Substitutions in a minibinder against an HPt domain-containing protein

The target is an HPt domain-containing protein from Planctobacterium marinum.

Target sequence: MKDSGHRMQQDKETLFDTEFGLNQLSGNRDLLIKMLDRFAADYASVGQELQDAVAQQDVAIGKAKAHTIKGVAGNLGLWKLHHSSKELEELFKAPDSDFTACLASFNQVMSDTFAALEQFKSGDSAPNDTGTPVEETPPGGSPVDAKAELTTLLEGFEFIDADNLQQLLKDAAITEDKRDEITQAISDLDYPSAIELLNS

Starting binder sequence: QESELERKLIIIIYRHLRLLRVFLRMERRDLRDGKGDDGDDDDDDDLREFYKEYIETTLRMLRMLMELFREMRREERRR

The two are predicted to dock like this:
């Protein structure tokens, strides 16, 4: 098979690929900005956390953090950070590594990335409101077969809107404590556990 | 007004969930039916890693979207 031809449009020197980020949210700039604000808040201290993990020789924590940042950066089009996080993750897999240069480079890339996000949020690019909703929310409220409907949605890995989930659970006569457990499992994307709870 | 934004977010979540379902089904078939009993079939190993990375990427995106959705609902309740 030809190599994954759409695996690479990721310029490793790009701090923020705004077109990619917008496409992840169907062109919705307001949602992208909310996502970027959450990213900045969640990762504001990660450079220090990685330095602490290195100082404490906690390879497992360092590797897990680098892996998570790599994934989040990749989903947002933060290509330079994605690449830097990938290199850092590889260093944590080799425990005799010297982290000094890689961690310094990572922290500089993180700082540069935050600056690029602030410039984007200040409105340097005009929003393009071309997103078209093409999918509908499933209807709720099938009283007799609510348990079967919920099971079908879970087996198909379908998204279940929170209000529809609670209505299906109530219609299926699921007790309040089991509704909380099923809701938590679905929130964690652990649909197999939710099915087991639903059928117990 | 934030109800409209939440609707758009729900639609985006549905799209990624459908992508996840497709990738999970394909990965499950390849891993369960894979014949790589040794390491000399490099194309099969590359394909397995490809699906694994795509599934992890989609799961991460879904978690990011779900976390944003929860935050938006929580802000709405504080008003």
């Amino acid at each position: 098979m030809k190599d994954s031809g759409h695996r690479m449009q990721q310029d490793k020197e790009t701090l923020f690929d705004t077109e990619f980020g917008l496409n992840q949210l169907s062109g919705n700039r307001d949602l992208l900005i909310k996502m970027l604000d959450r990213f900045a808040a969640d990762y504001a201290s990660v450079g220090q956390e990685l330095q602490d993990a290195v100082a404490q020789q906690d390879v497992a924590i360092g590797k897990a953090k680098a892996h998570t940042i790599k994934g989040v950066a990749g989903n947002l089009g933060l290509w330079k950070l994605h690449h830097s996080s990938k290199e850092l993750e590889e260093l944590f897999k080799a425990p005799d590594s010297d982290f000094t240069a890689c961690l310094a480079s990572f922290n500089q890339v993180m700082s540069d990335t935050f600056a690029a996000l602030e410039q984007f949020k200040s409105g340097d690019s005009a929003p393009n409101d071309t997103g078209t909703p093409v999918e509908e929310t499933p209807p709720g409220g099938s009283p007799v077969d609510a348990k079967a409907e919920l099971t079908t949605l879970l087996e198909g890995f379908e998204f279940i809107d929170a209000d529809n989930l609670q209505q299906l659970l109530k219609d299926a006569a699921i007790t309040e404590d089991k509704r909380d457990e099923i809701t938590q499992a679905i929130s964690d994307l652990d649909y197999p556990s939710a099915i087991e709870l639903l059928n117990s | 007004q934030e109800s409209e934004l939440e609707r758009k977010l729900i639609i985006i979540i549905y799209r990624h969930l459908r992508l996840l379902r497709v990738f999970l089904r394909m990965e499950r078939r390849d891993l369960r039916d894979g014949k790589g009993d040794d390491g000399d079939d490099d194309d099969d190993d590359d394909l397995r890693e490809f699906y694994k990375e795509y599934i992890e990427t989609t799961l991460r995106m879904l978690r990011m979207l779900m976390e944003l959705f929860r935050e938006m609902r929580r802000e709405e309740r504080r008003r």

Every structure and outcome here is a computed prediction, and none comes from a laboratory measurement.

Round 1. Would changing the binder's leucine 62 to glutamate let it outcompete the parent sequence, at this point the starting design? Prediction: no, plausibly it would lose by a wide margin. Leu62, in the second helix, has no steady contact with the target, yet the Glu62 variant cannot be placed with confidence. Contacts do not explain this. Perhaps the leucine supports the binder's own fold in a way that a charged side chain cannot.

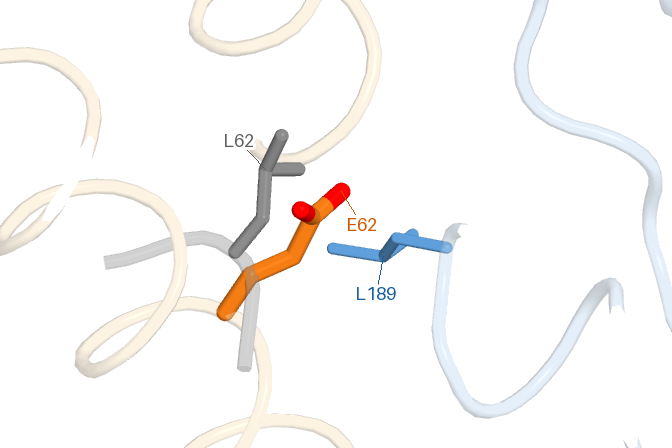
Leucine 62 to glutamate near target Leu189, overlaid on the parent's pose, with the old side chain gray, the new one orange and target residues blue. The close-ups each come from a single predicted structure, whose polar contacts are dashed; the description keeps to bonds found in a majority of the models.

Round 2. How does isoleucine 12 to leucine, in the binder's first helix, look for binding? Prediction: poor; binding deteriorates sharply. Ile12 rests against the target's Leu25 and Ser26, while Leu12 leaves the complex without a reliable arrangement. The two side chains have the same size and differ in where they branch, which suggests that this spot is sensitive to shape.

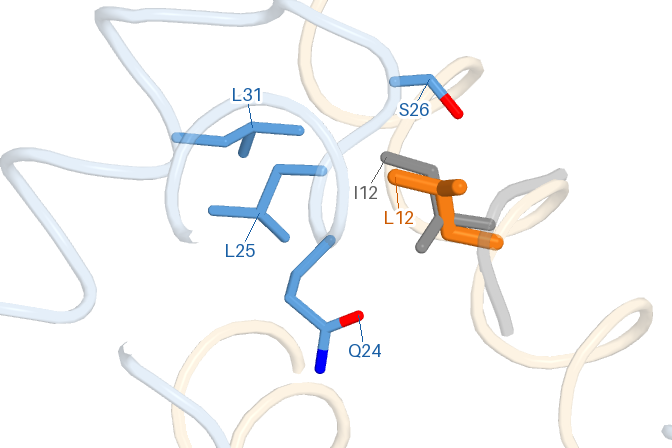
Isoleucine 12 to leucine, overlaid on the parent's pose, with target Gln24, Leu25, Ser26 and Leu31.

Round 3. Is leucine 9 to asparagine, also in the first helix, a gain or a loss for binding? Prediction: seemingly a large loss. Leu9 makes a hydrophobic contact with the target's Leu31, and with Asn9 no dependable binding mode emerges. A shorter, polar amide is probably a poor partner for a leucine, since burying it costs hydrogen bonds to water.

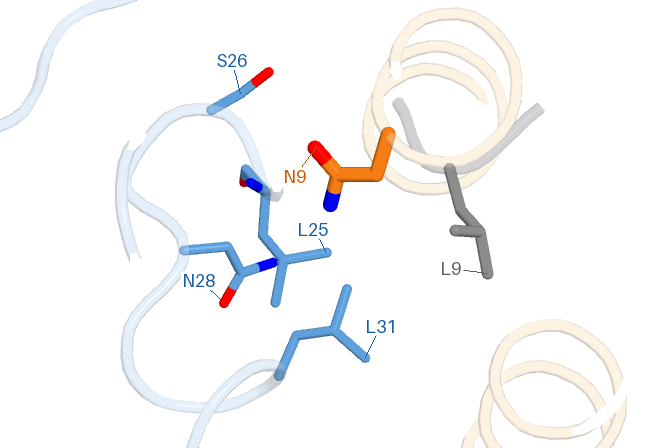
Leucine 9 to asparagine, with target Leu25, Ser26, Asn28 and Leu31.

Round 4. Does methionine 61 to arginine make a better binder, a worse binder or an equivalent one? Prediction: a much worse binder. Met61, in the second helix, lies against the target's Asn75, whereas the Arg61 variant has no trustworthy placement. Both side chains are long and flexible, but arginine ends in a bulky charged group that may be hard to accommodate where uncharged methionine fits.

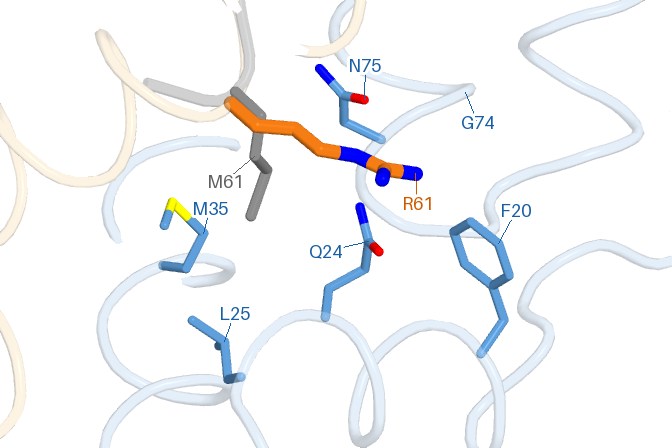
Methionine 61 to arginine, overlaid on the parent's pose, with target residues including Gln24, Met35 and Asn75.

Round 5. What's the binding verdict on leucine 68 to glutamine? Prediction: unfavorable, with far weaker binding. From the second helix, Leu68 presses against the target's Lys34 and Met35. With Gln68, the binder's position becomes uncertain. Methionine and the hydrocarbon stem of lysine both offer greasy surface, which likely suits leucine better than a polar amide.

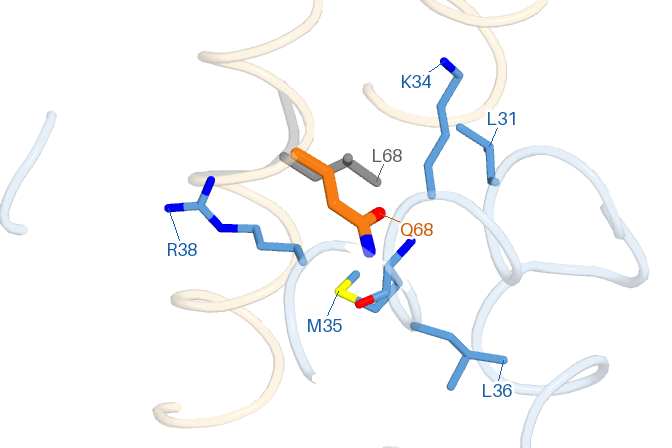
Leucine 68 to glutamine, overlaid on the parent's pose, with target Leu31, Lys34, Met35, Leu36 and Arg38.

Round 6. Would the methionine 72 to phenylalanine variant outcompete the parent sequence for the target? Prediction: no, plausibly it would fall far behind. Met72, one helical turn beyond Leu68, touches the target's Leu31 and Lys34, and the Phe72 variant finds no convincing fit. The position stays hydrophobic, so the trouble may be that a rigid ring cannot bend around these residues as methionine can.

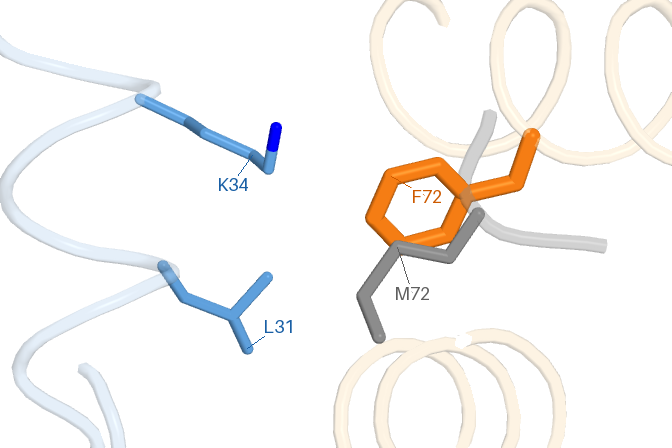
Methionine 72 to phenylalanine, with target Leu31 and Lys34.

Round 7. How does isoleucine 12 to phenylalanine look for binding? Prediction: poor; binding falls off steeply. The fit of Ile12 against the target's Leu25 and Ser26 again gives way to an unresolved complex. Since both an isomer and a larger aromatic residue fare badly, the site appears to favor isoleucine's particular shape, with its branch close to the backbone.

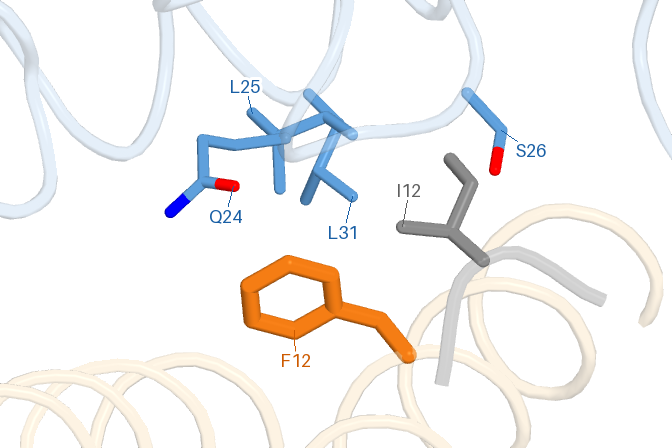
Isoleucine 12 to phenylalanine, with target Gln24, Leu25, Ser26 and Leu31.

Round 8. Would you call leucine 19 to lysine, in the first helix, a gain or a loss for binding? Prediction: seemingly a gain. Neither Leu19 nor Lys19 keeps a steady contact with the target. The binder settles differently, and its Arg21 gives up both its packing against the target's Gly156 and its salt bridge with Glu158. These changes do not account for the improvement, though lysine may be more comfortable than leucine if the position faces water. Lys19 joins the parent sequence.

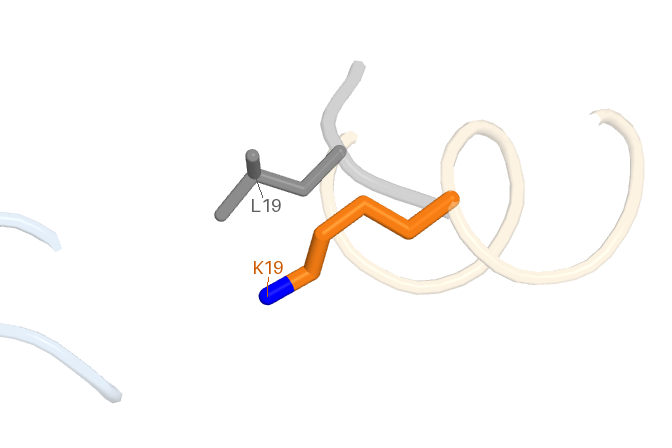
Leucine 19 to lysine, with no target residue close enough to draw.

Round 9. Does arginine 29 to isoleucine give a better, worse or equivalent binder? Prediction: about equivalent. This first-helix position has no lasting contact with the target as either residue, although the binder's placement moves. Trading a charge for a hydrophobic group seems to matter little here, and the parent sequence keeps Arg29.

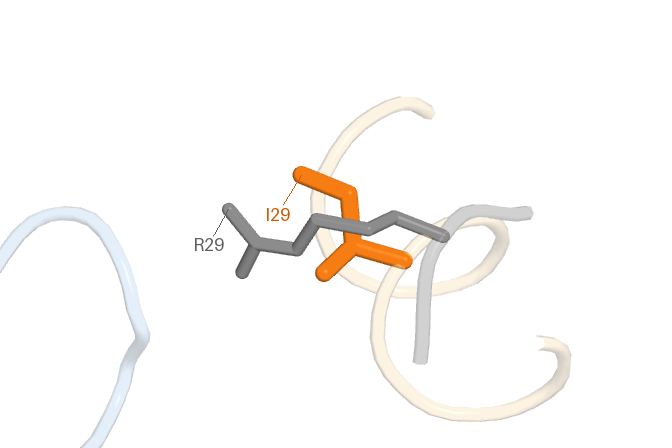
Arginine 29 to isoleucine, with the parent overlaid on the new pose and no target residue near enough to draw.

Round 10. What's the binding verdict on lysine 8 to tyrosine, in the first helix? Prediction: unfavorable, with much weaker binding. Lys8 only grazes the target's Asn28 and Leu31. Tyr8 forms a hydrogen bond to the backbone of Ser26 and leans on Asn28, while the binder changes position. The new contacts look attractive in isolation, but making room for the ring may compromise the fit as a whole.

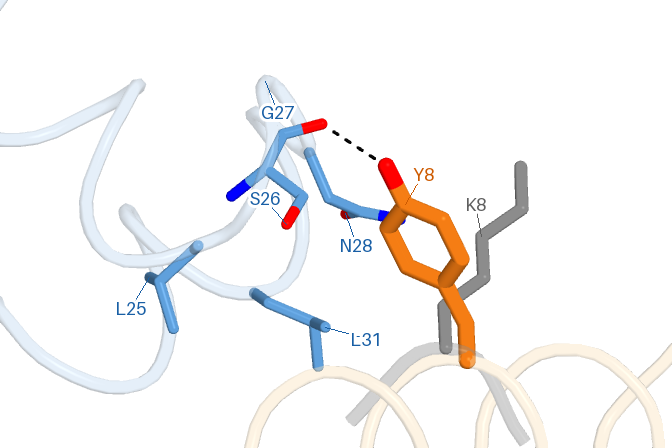
Lysine 8 to tyrosine, with the parent overlaid on the new pose and target residues including Ser26, Asn28 and Leu31.

Round 11. Would the methionine 61 to serine variant outcompete the parent sequence? Prediction: no, plausibly it would lose heavily. Met61 reaches the target's Asn75, but with little Ser61 the binder has no well-defined position. Taken with the arginine result, this suggests that the site needs both reach and nonpolar character: serine is short and polar, and arginine is long but charged.

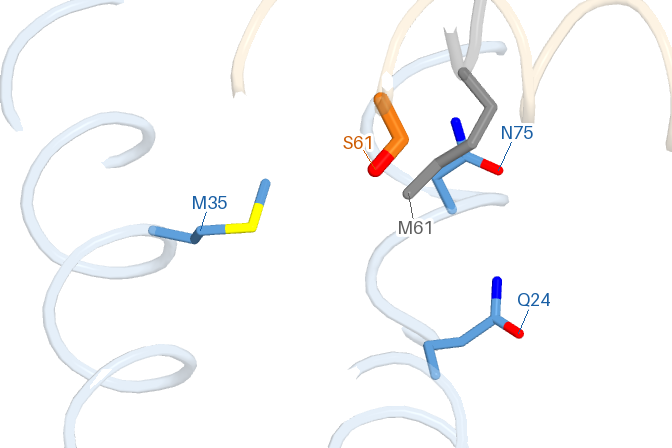
Methionine 61 to serine, with target Gln24, Met35 and Asn75.

Round 12. How does leucine 9 to isoleucine look for binding? Prediction: poor; binding deteriorates greatly. Ile9 still meets the target's Leu31, as Leu9 does, but the binder is repositioned. Its Leu5 loses contact with target Asp30, its Leu68 with Met35, and its Met72 with Leu31. A small change in branching thus seems to disturb both helices. With asparagine also losing, position 9 apparently needs leucine's shape as well as its hydrophobicity.

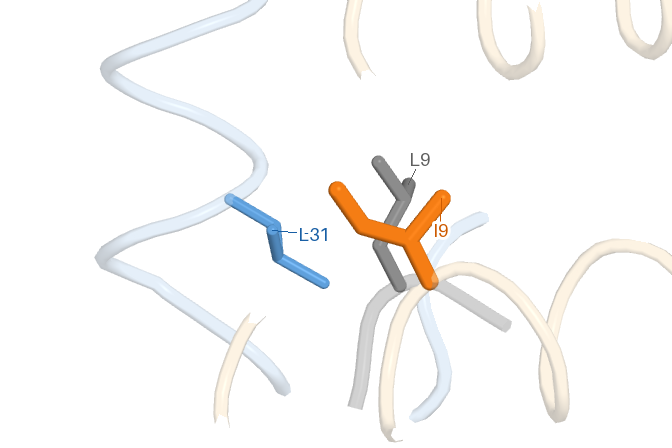
Leucine 9 to isoleucine, with the parent overlaid on the new pose, beside target Leu31.

Round 13. Is glutamate 53 to leucine, in the second helix, a gain or a loss for binding? Prediction: seemingly a loss. Neither side chain engages the target consistently, and the binder adopts an altered position. The contacts offer no explanation, so any benefit of glutamate may be indirect, perhaps through the binder's own charge balance.

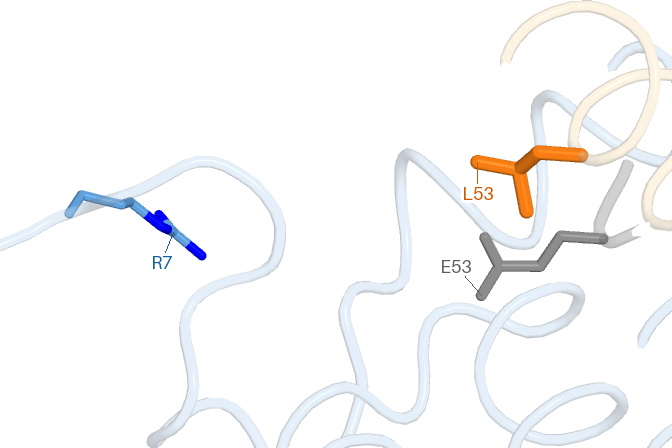
Glutamate 53 to leucine, with target Arg7.

Round 14. Is the histidine 16 to asparagine variant a better, worse or equivalent binder? Prediction: roughly equivalent. His16, in the first helix, makes a hydrogen bond to the backbone of the target's Gln24, while the shorter Asn16 holds no steady contact. The binder moves, and its Leu65 parts from target Met35. The hydrogen bond appears dispensable, possibly because water can satisfy the same groups. His16 stays.

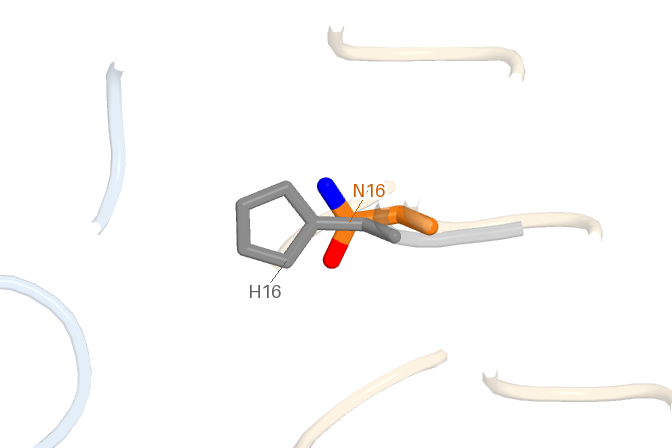
Histidine 16 to asparagine, with the parent overlaid on the new pose and no target residue within drawing range.

Round 15. What's the binding verdict on glutamate 2 to leucine? Prediction: favorable, with stronger binding. Position 2 lies in the loop at the start of the binder and has no persistent target contact before or after, though the binder sits somewhat differently. No direct interaction explains the gain; removing a charge might affect how the nearby first helix settles. Leu2 is carried forward alongside Lys19 in the parent sequence.

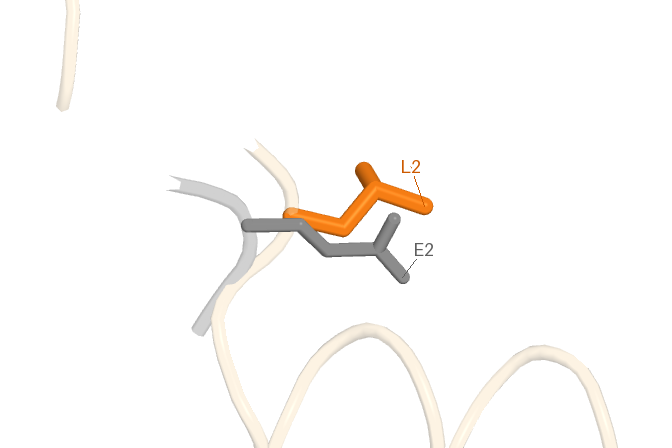
Glutamate 2 to leucine, with the parent overlaid on the new pose and no target residue close enough to show.

Round 16. Would the glutamate 67 to tryptophan variant outcompete the parent sequence? Prediction: no, plausibly it would lose. Glu67, in the second helix, forms a salt bridge with the target's Arg38. Trp67 lies against that arginine instead, and the binder's Glu71 also loses its salt bridge to it. Binder Leu68 gains a contact with target Leu31, but the added packing apparently does not repay the lost charge pairing.

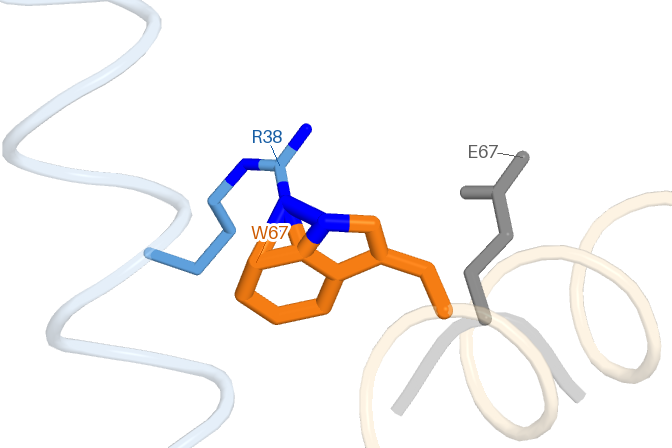
Glutamate 67 to tryptophan, with target Arg38.

Round 17. How does histidine 16 to tyrosine look for binding? Prediction: unremarkable, with binding about unchanged. Tyr16 keeps the hydrogen bond that His16 makes to the backbone of the target's Gln24 and adds one to its side chain, while the binder's Met61 loses touch with Gln24. Neither removing nor adding hydrogen bonds at position 16 makes much difference, which suggests a tolerant site. The parent sequence retains His16.

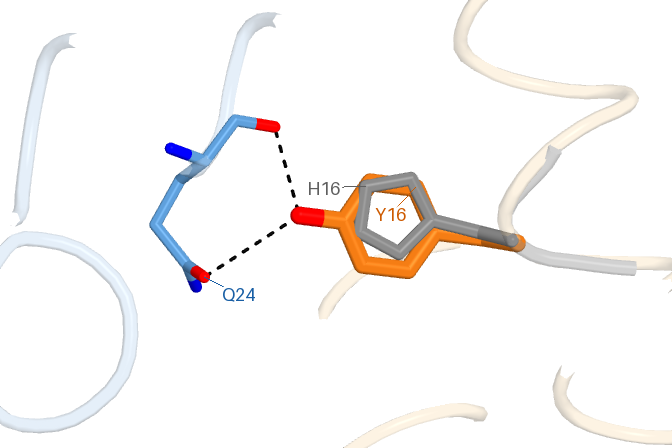
Histidine 16 to tyrosine, with target Gln24.

The best design overall carries two substitutions, leucine 19 to lysine and glutamate 2 to leucine. It is predicted to bind better than the starting design, with a confidently modelled interface.

Final binder sequence: QLSELERKLIIIIYRHLRKLRVFLRMERRDLRDGKGDDGDDDDDDDLREFYKEYIETTLRMLRMLMELFREMRREERRR

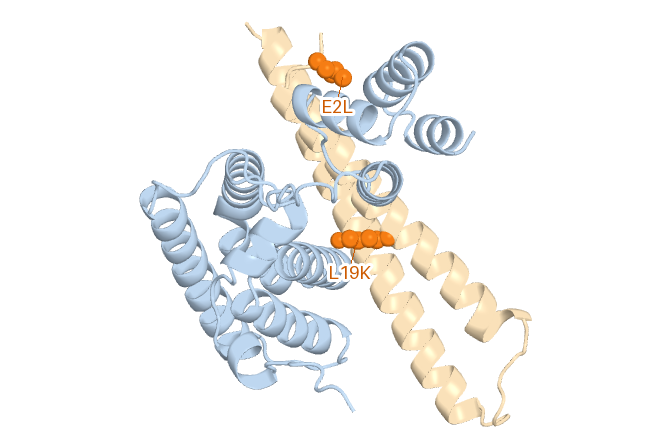
The final complex, with the target pale blue, the binder pale orange and the side chains that differ from the start as orange spheres.

What does this target want from a binder? The predictions favor closely fitted nonpolar side chains on both helices: Leu9 against target Leu31, Ile12 against Leu25 and Ser26, Met61 against Gln24 and Asn75, Leu68 against Lys34 and Met35, and Met72 against Leu31 and Lys34. They also favor acidic residues facing the target's Arg38, as Glu67 and Glu71 do.

Other modelled contacts go untested. The binder's Met64 nestles among target Met35, Val72, Asn75 and Leu76, and its Glu56 and Arg60 form hydrogen bonds with His67. In the first helix, Arg15 bonds to target Ser26, while Ile10, Ile11 and Tyr14 lie along the patch formed by Phe157, Phe159 and Leu189.

The predictions argue against polar replacements at binder positions 9, 61 and 68, altered branching at 9 and 12, and the aromatic rings tried at 8, 12, 67 and 72. Positions 16 and 29 tolerate the changes tried. Both predicted gains arise at positions without steady target contact, so such sites are worth exploring, but with care: Leu62 and Glu53 also lack such contact, and replacing either is expected to weaken binding.